# Fitting a nanobody to a thrombospondin type 1 domain

How can a binder grip a surface where greasy and aromatic side chains lie among charged ones, spread over strands and loops? Each polar group it buries gives up water and needs a new partner. Here that surface belongs to a thrombospondin type 1 domain protein from Strongyloidea, and the binder is a nanobody.

Target sequence: MGTKMKSDSAWVTWSEWSTCSDECGSCGVRRRTRICLTKFPQCTCSGDSTTIEFCNVEICRYPRTPCCYNFQVSSYYGRFACLENGPFLKRVGVN

Starting nanobody: DVQLVESGGGLVQPGGSLRLSCAASGRTFSDDIMGWFRQAPGKEREFVVAIIGTISLSDAVSLEGRFTISRDNAKNTVYLQINSLRPEDTAVYYCASGPKGSGRRITPSGGFYYWGQGTLVTVSS

The two are predicted to dock like this:
Amino acid sequence: MGTKMKSDSAWVTWSEWSTCSDECGSCGVRRRTRICLTKFPQCTCSGDSTTIEFCNVEICRYPRTPCCYNFQVSSYYGRFACLENGPFLKRVGVN
Amino acid sequence: DVQLVESGGGLVQPGGSLRLSCAASGRTFSDDIMGWFRQAPGKEREFVVAIIGTISLSDAVSLEGRFTISRDNAKNTVYLQINSLRPEDTAVYYCASGPKGSGRRITPSGGFYYWGQGTLVTVSS
């Protein structure tokens, strides 16, 4: 495990994020990666080597649906955004 | 009950190709994030590729684009095409599903709530 062998393994810093695959609605995804440096082949780092997240949270313009997937239109810092676990979902009891 | 059942694993030679299938039942997965993960002996489970609607995501840098995910919504089935197989691809391959929009980050440790039993792929020289 990475934490078990901290002196023998370590994560490099994360790469830059990839370009988001879509422009709005939390419809796109972006990816970044990191490499575990180890002195020994059987040693590993703790945690994930890849992170993927949804991106571009601003609502889409007509004729597109405002949000993709199960993201909900929410108010965020005075703007509309497509968020997970937003106030609407939490307030209506969606777990 | 939600079930994901992987199939298509087996013994293959290096340079070969293999197609894994993941049949889903118990709910419609057309709107879910579907993914493939793998766990090699002595290693942590790692992300391979996912599909979200029609958009596919993979760890293309480390996998060199050799892994392609596709889905057939009519059959409620997801496929993993593995090309140019290498001995280091030897692992148990897992199909997984997570409701889209339930989380912003997709990782092996979160975002995928339903998992199959796994199918073993062995690449021997």

None of these nanobodies was made or assayed; all structures and binding effects are predictions. Numbering runs sequentially along each chain, without an antibody scheme. Each variant is built on, and compared with, the best design so far, called the baseline.

## 1. G53→R + L57→F

Problem: What comes of G53→R + L57→F in CDR2?

Solution: The variant is a better predicted binder and becomes the baseline. R53 rests against target Y69, which glycine only grazed. F57 keeps leucine's contact with target I52 but not V29, which binder I55 now covers. Either replacement could be responsible.

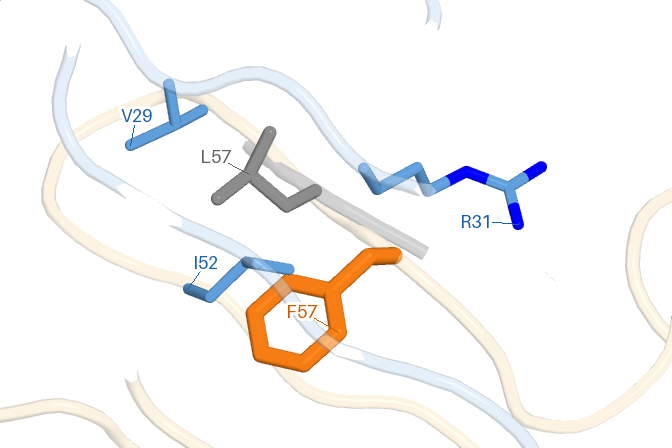
L57→F beside target V29, R31 and I52, with the old side chain gray, the new one orange and target residues blue. Each close-up shows one of several predicted models, with close polar atoms joined by dashes; only those that persist from model to model count as bonds in the text.

## 2. I106→P

Problem: How does I106→P in CDR3 fare?

Solution: It yields a far poorer predicted binder and is dropped. I106 touches target F54 and hydrogen-bonds to target I52, backbone to backbone. Proline lacks an amide hydrogen and probably disrupts that pairing, though the variant cannot be placed reliably on the target.

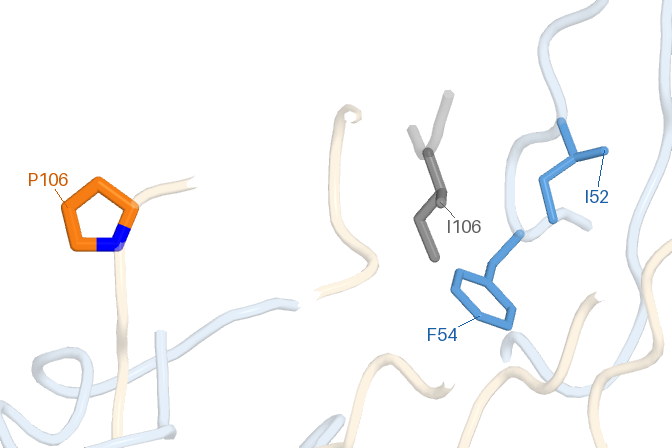
I106→P overlaid on the baseline pose, with target I52 and F54.

## 3. G101→N + I106→L

Problem: What does G101→N + I106→L do in CDR3?

Solution: Predicted binding is about level, so the baseline stands. Leucine preserves the backbone bond to target I52 and the contact with F54. N101, like glycine, hardly reaches the target.

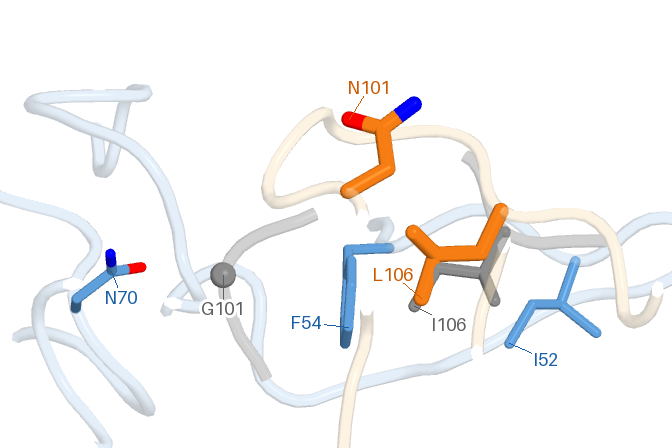
G101→N + I106→L with target I52, F54 and N70.

## 4. K100→P

Problem: What is the effect of K100→P in CDR3?

Solution: A better predicted binder results, and P100 is kept. Proline gives up lysine's contacts with target F54 and F71 but retains Y69 and the backbone hydrogen bond to N70. Its ring may hold the loop in a suitable shape.

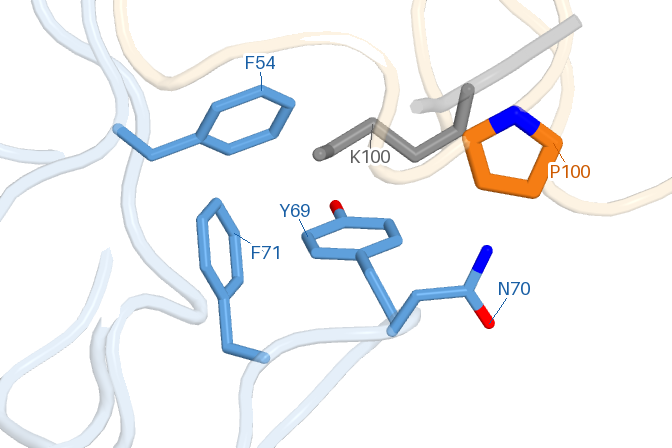
K100→P with target F54, Y69, N70 and F71.

## 5. G101→P + G103→R

Problem: Where does G101→P + G103→R in CDR3 lead?

Solution: This is a better predicted binder, and both replacements carry forward. The glycines only skimmed the target. P101 now lies against target F54 and Y69 and pairs its backbone with that of N70, while R103 forms a salt bridge with target E84. Their contributions cannot be separated here.

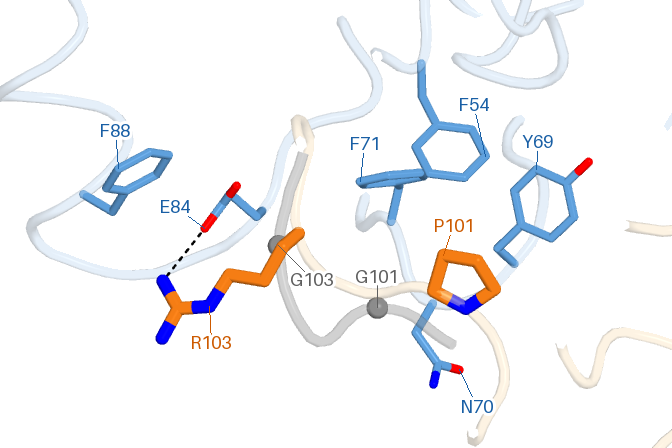
G101→P + G103→R amid target F54, Y69, N70 and E84.

## 6. P99→G

Problem: How does P99→G in CDR3 compare?

Solution: The variant takes over as baseline, being a better predicted binder. Neither residue touches the target consistently, so direct contacts offer no explanation. Glycine may let the loop settle differently: binder I106 gains a backbone hydrogen bond to target T51 and framework F47 meets target T50, although other contacts disappear.

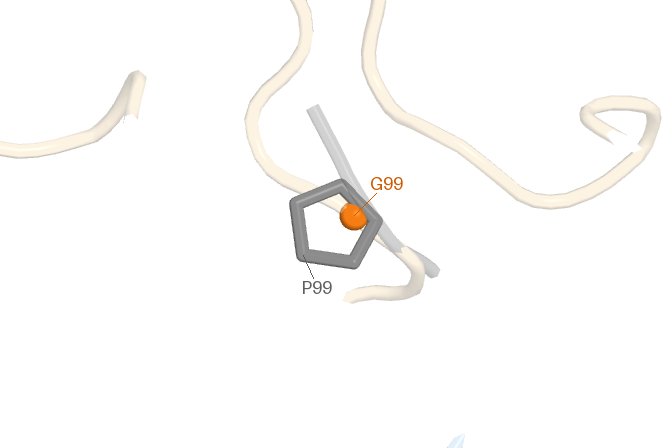
P99→G, with no target residue near enough to draw.

## 7. P108→T

Problem: What happens with P108→T, further along CDR3?

Solution: Threonine makes a poorer predicted binder, so proline stays. P108 sits against target D48 and T50, whereas T108 hydrogen-bonds to D48. The new bonding apparently cannot repay the lost fit and the loss of binder backbone bonds to target N70 and T51.

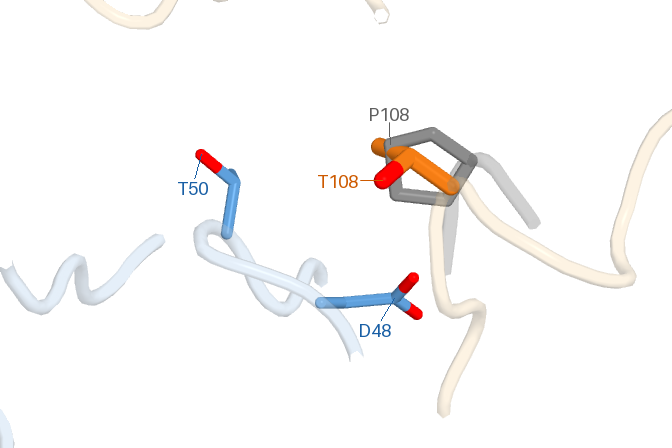
P108→T beside target D48 and T50.

## 8. P108→I

Problem: And the hydrophobic replacement P108→I?

Solution: It too is a poorer predicted binder and is set aside. Isoleucine only brushes target D48, T50 and I52, and binder I106 loses its bond to target T51. Proline's shape seems to matter more than greasiness.

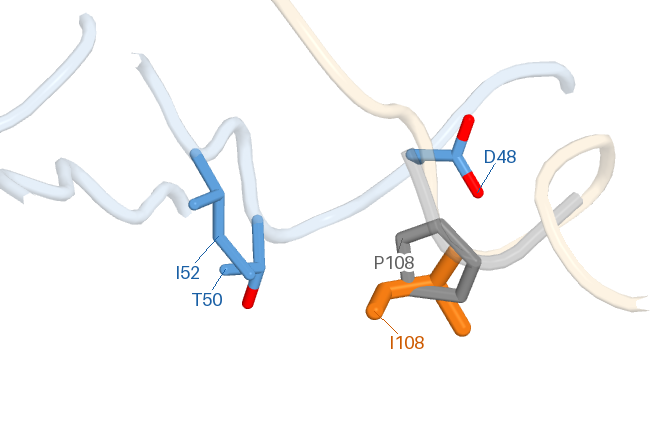
P108→I beside target D48, T50 and I52.

## 9. P101→W

Problem: What does P101→W bring to CDR3?

Solution: The result is a poorer predicted binder, and P101 remains. Tryptophan loses proline's contacts with target F54 and Y69 and its backbone bond to N70. A compact ring evidently suits this spot better than a bulky aromatic.

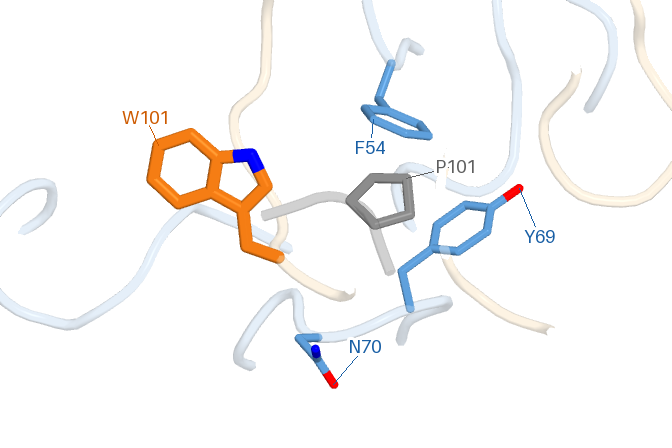
P101→W with target F54, Y69 and N70.

## 10. F57→Y

Problem: What follows when F57→Y adds a hydroxyl in CDR2?

Solution: This variant is a poorer predicted binder and is not kept. Both rings touch target I52, so that contact does not explain it. Losses elsewhere, including binder R105 against target W17 and the I106 bond to target T51, suggest a shifted fit.

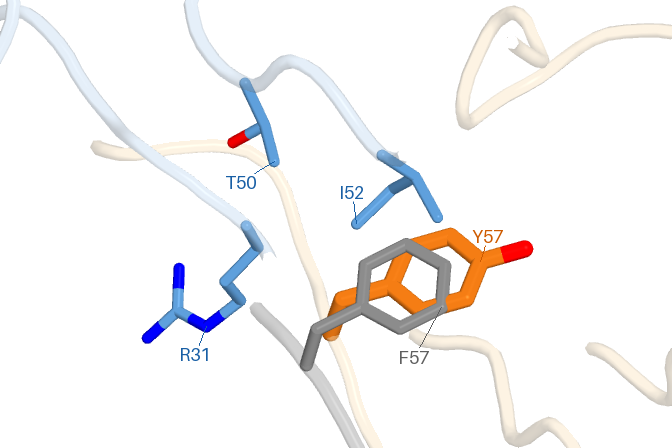
F57→Y near target R31, T50 and I52.

## 11. I55→L + S56→R

Problem: How does the CDR2 pair I55→L + S56→R perform?

Solution: It is a comparable predicted binder, leaving the baseline in place. L55 still meets target V29, though no longer S21, and R56 finds no lasting partner.

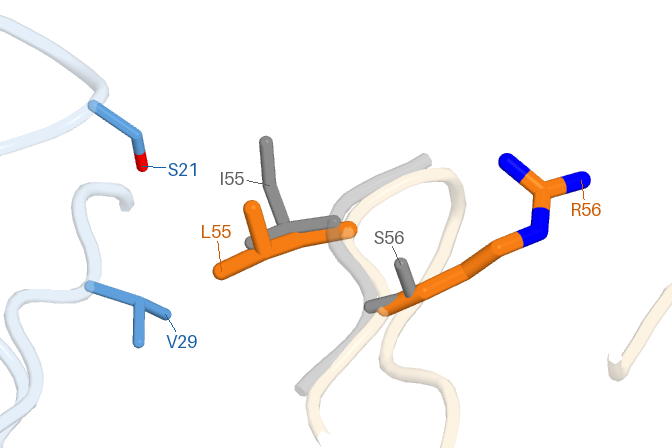
I55→L + S56→R with target S21 and V29.

## 12. S109→D

Problem: What is the outcome of S109→D in CDR3?

Solution: Aspartate gives a much poorer predicted binder and is rejected. Serine hydrogen-bonds to target D48 through both backbone and side chain. D109 loses those bonds and sets one negative charge beside another, which probably repels it.

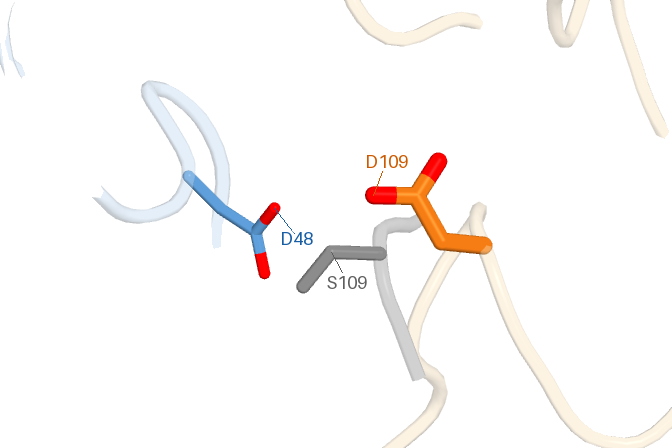
S109→D next to target D48.

## 13. I55→E + S102→A

Problem: What about I55→E + S102→A, spanning CDR2 and CDR3?

Solution: Predicted binding hardly moves, and neither is adopted. A102 gains contacts with target N70, F88 and L89 and a backbone bond with N85. However, E55 leaves target V29, and binder P100 loses its bond to N70. Gains and losses may cancel.

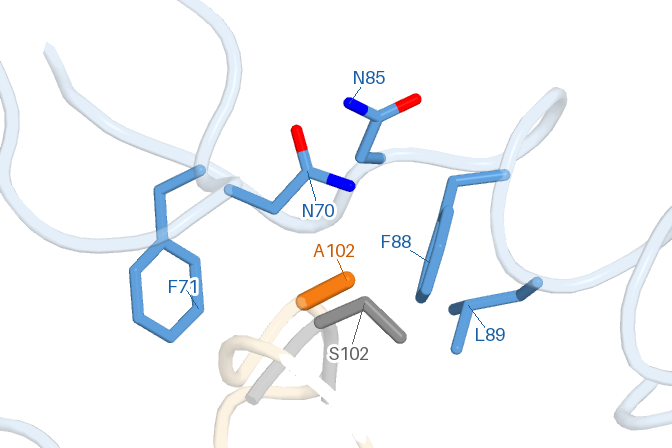
S102→A among target N70, F71, N85, F88 and L89.

## 14. P108→R

Problem: How does a positive charge, through P108→R, affect the design?

Solution: It becomes a far poorer predicted binder, so the baseline holds. Arginine forms a salt bridge with target D48 but forfeits proline's close fit against D48 and T50. As with threonine and isoleucine, binder F47 leaves target T50, suggesting that proline organizes this region.

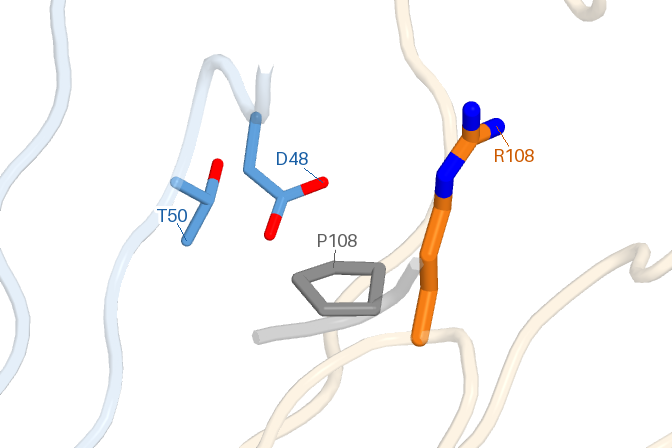
P108→R beside target D48 and T50.

## 15. F57→E + S58→W

Problem: What results from F57→E + S58→W in CDR2?

Solution: The variant is roughly as good a predicted binder, and the baseline is unchanged. E57 leaves target I52 and bonds through its backbone to R31. W58 lies across target T50, T51 and I52 and hydrogen-bonds to T50, perhaps standing in for the missing phenylalanine.

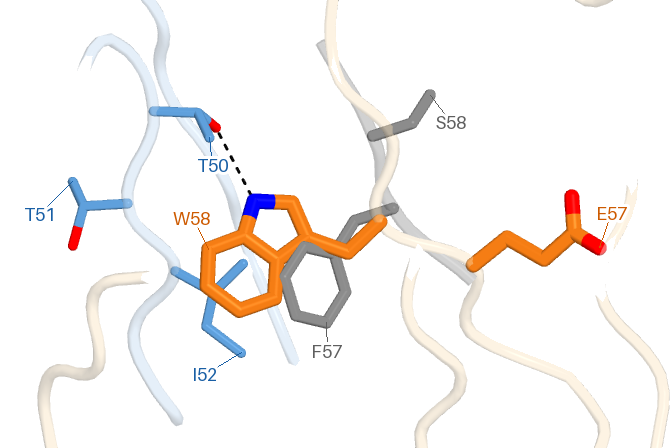
F57→E + S58→W with target T50, T51 and I52, the old binder overlaid on the new pose.

## 16. I106→L

Problem: What does I106→L do alone?

Solution: The predicted binder is neither clearly better nor poorer, and I106 stays. Leucine loses contact with target F54 but keeps the backbone bonds to T51 and I52, which seem to matter more.

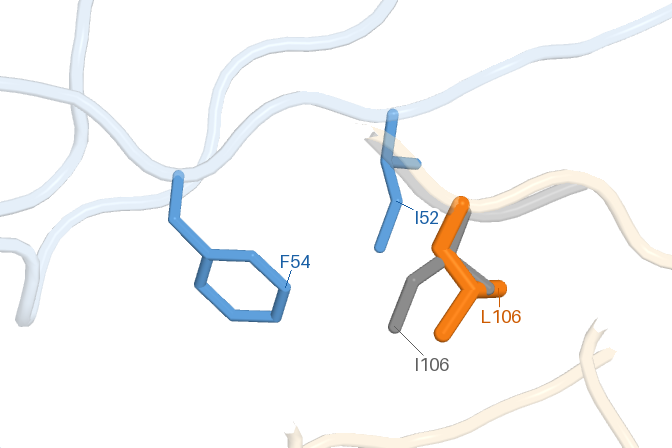
I106→L with target I52 and F54.

## The resulting design

The best design, a far better predicted binder than the start, carries G53→R + L57→F + P99→G + K100→P + G101→P + G103→R. Its interface is modelled with confidence.

Final sequence: DVQLVESGGGLVQPGGSLRLSCAASGRTFSDDIMGWFRQAPGKEREFVVAIIRTISFSDAVSLEGRFTISRDNAKNTVYLQINSLRPEDTAVYYCASGGPPSRRRITPSGGFYYWGQGTLVTVSS

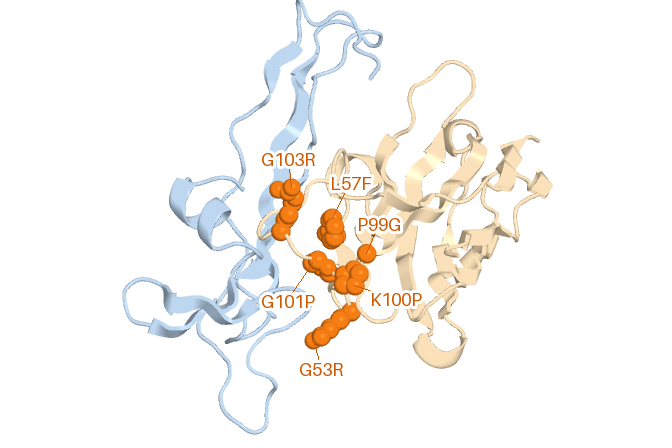
The final complex, target pale blue and binder pale orange, with side chains that differ from the start as orange spheres.

## What does this target want from a binder?

The predictions favor a CDR3 that pairs its backbone with the target strand from T51 to F54, through binder R104 and I106. Position 106 accepts isoleucine or leucine. Binder R104 and R105, never varied, form salt bridges with target E53.

Near target F54, Y69 and N70, the models favor prolines at binder positions 100 and 101, preceded by glycine at 99. At target D48 they favor proline at 108 and a hydrogen-bonding serine at 109. In CDR2, phenylalanine at 57 covers target I52, and R53 meets target Y69. Neither R53 nor R103 was tested alone, and the R103 salt bridge is absent from the final model.

The predictions argue against proline at 106, negative charge at 109, tryptophan at 101 and tyrosine at 57. They also disfavor trading P108 for a hydrogen bond or salt bridge: on this target, a new polar contact appears to be worth less than that well-fitting proline.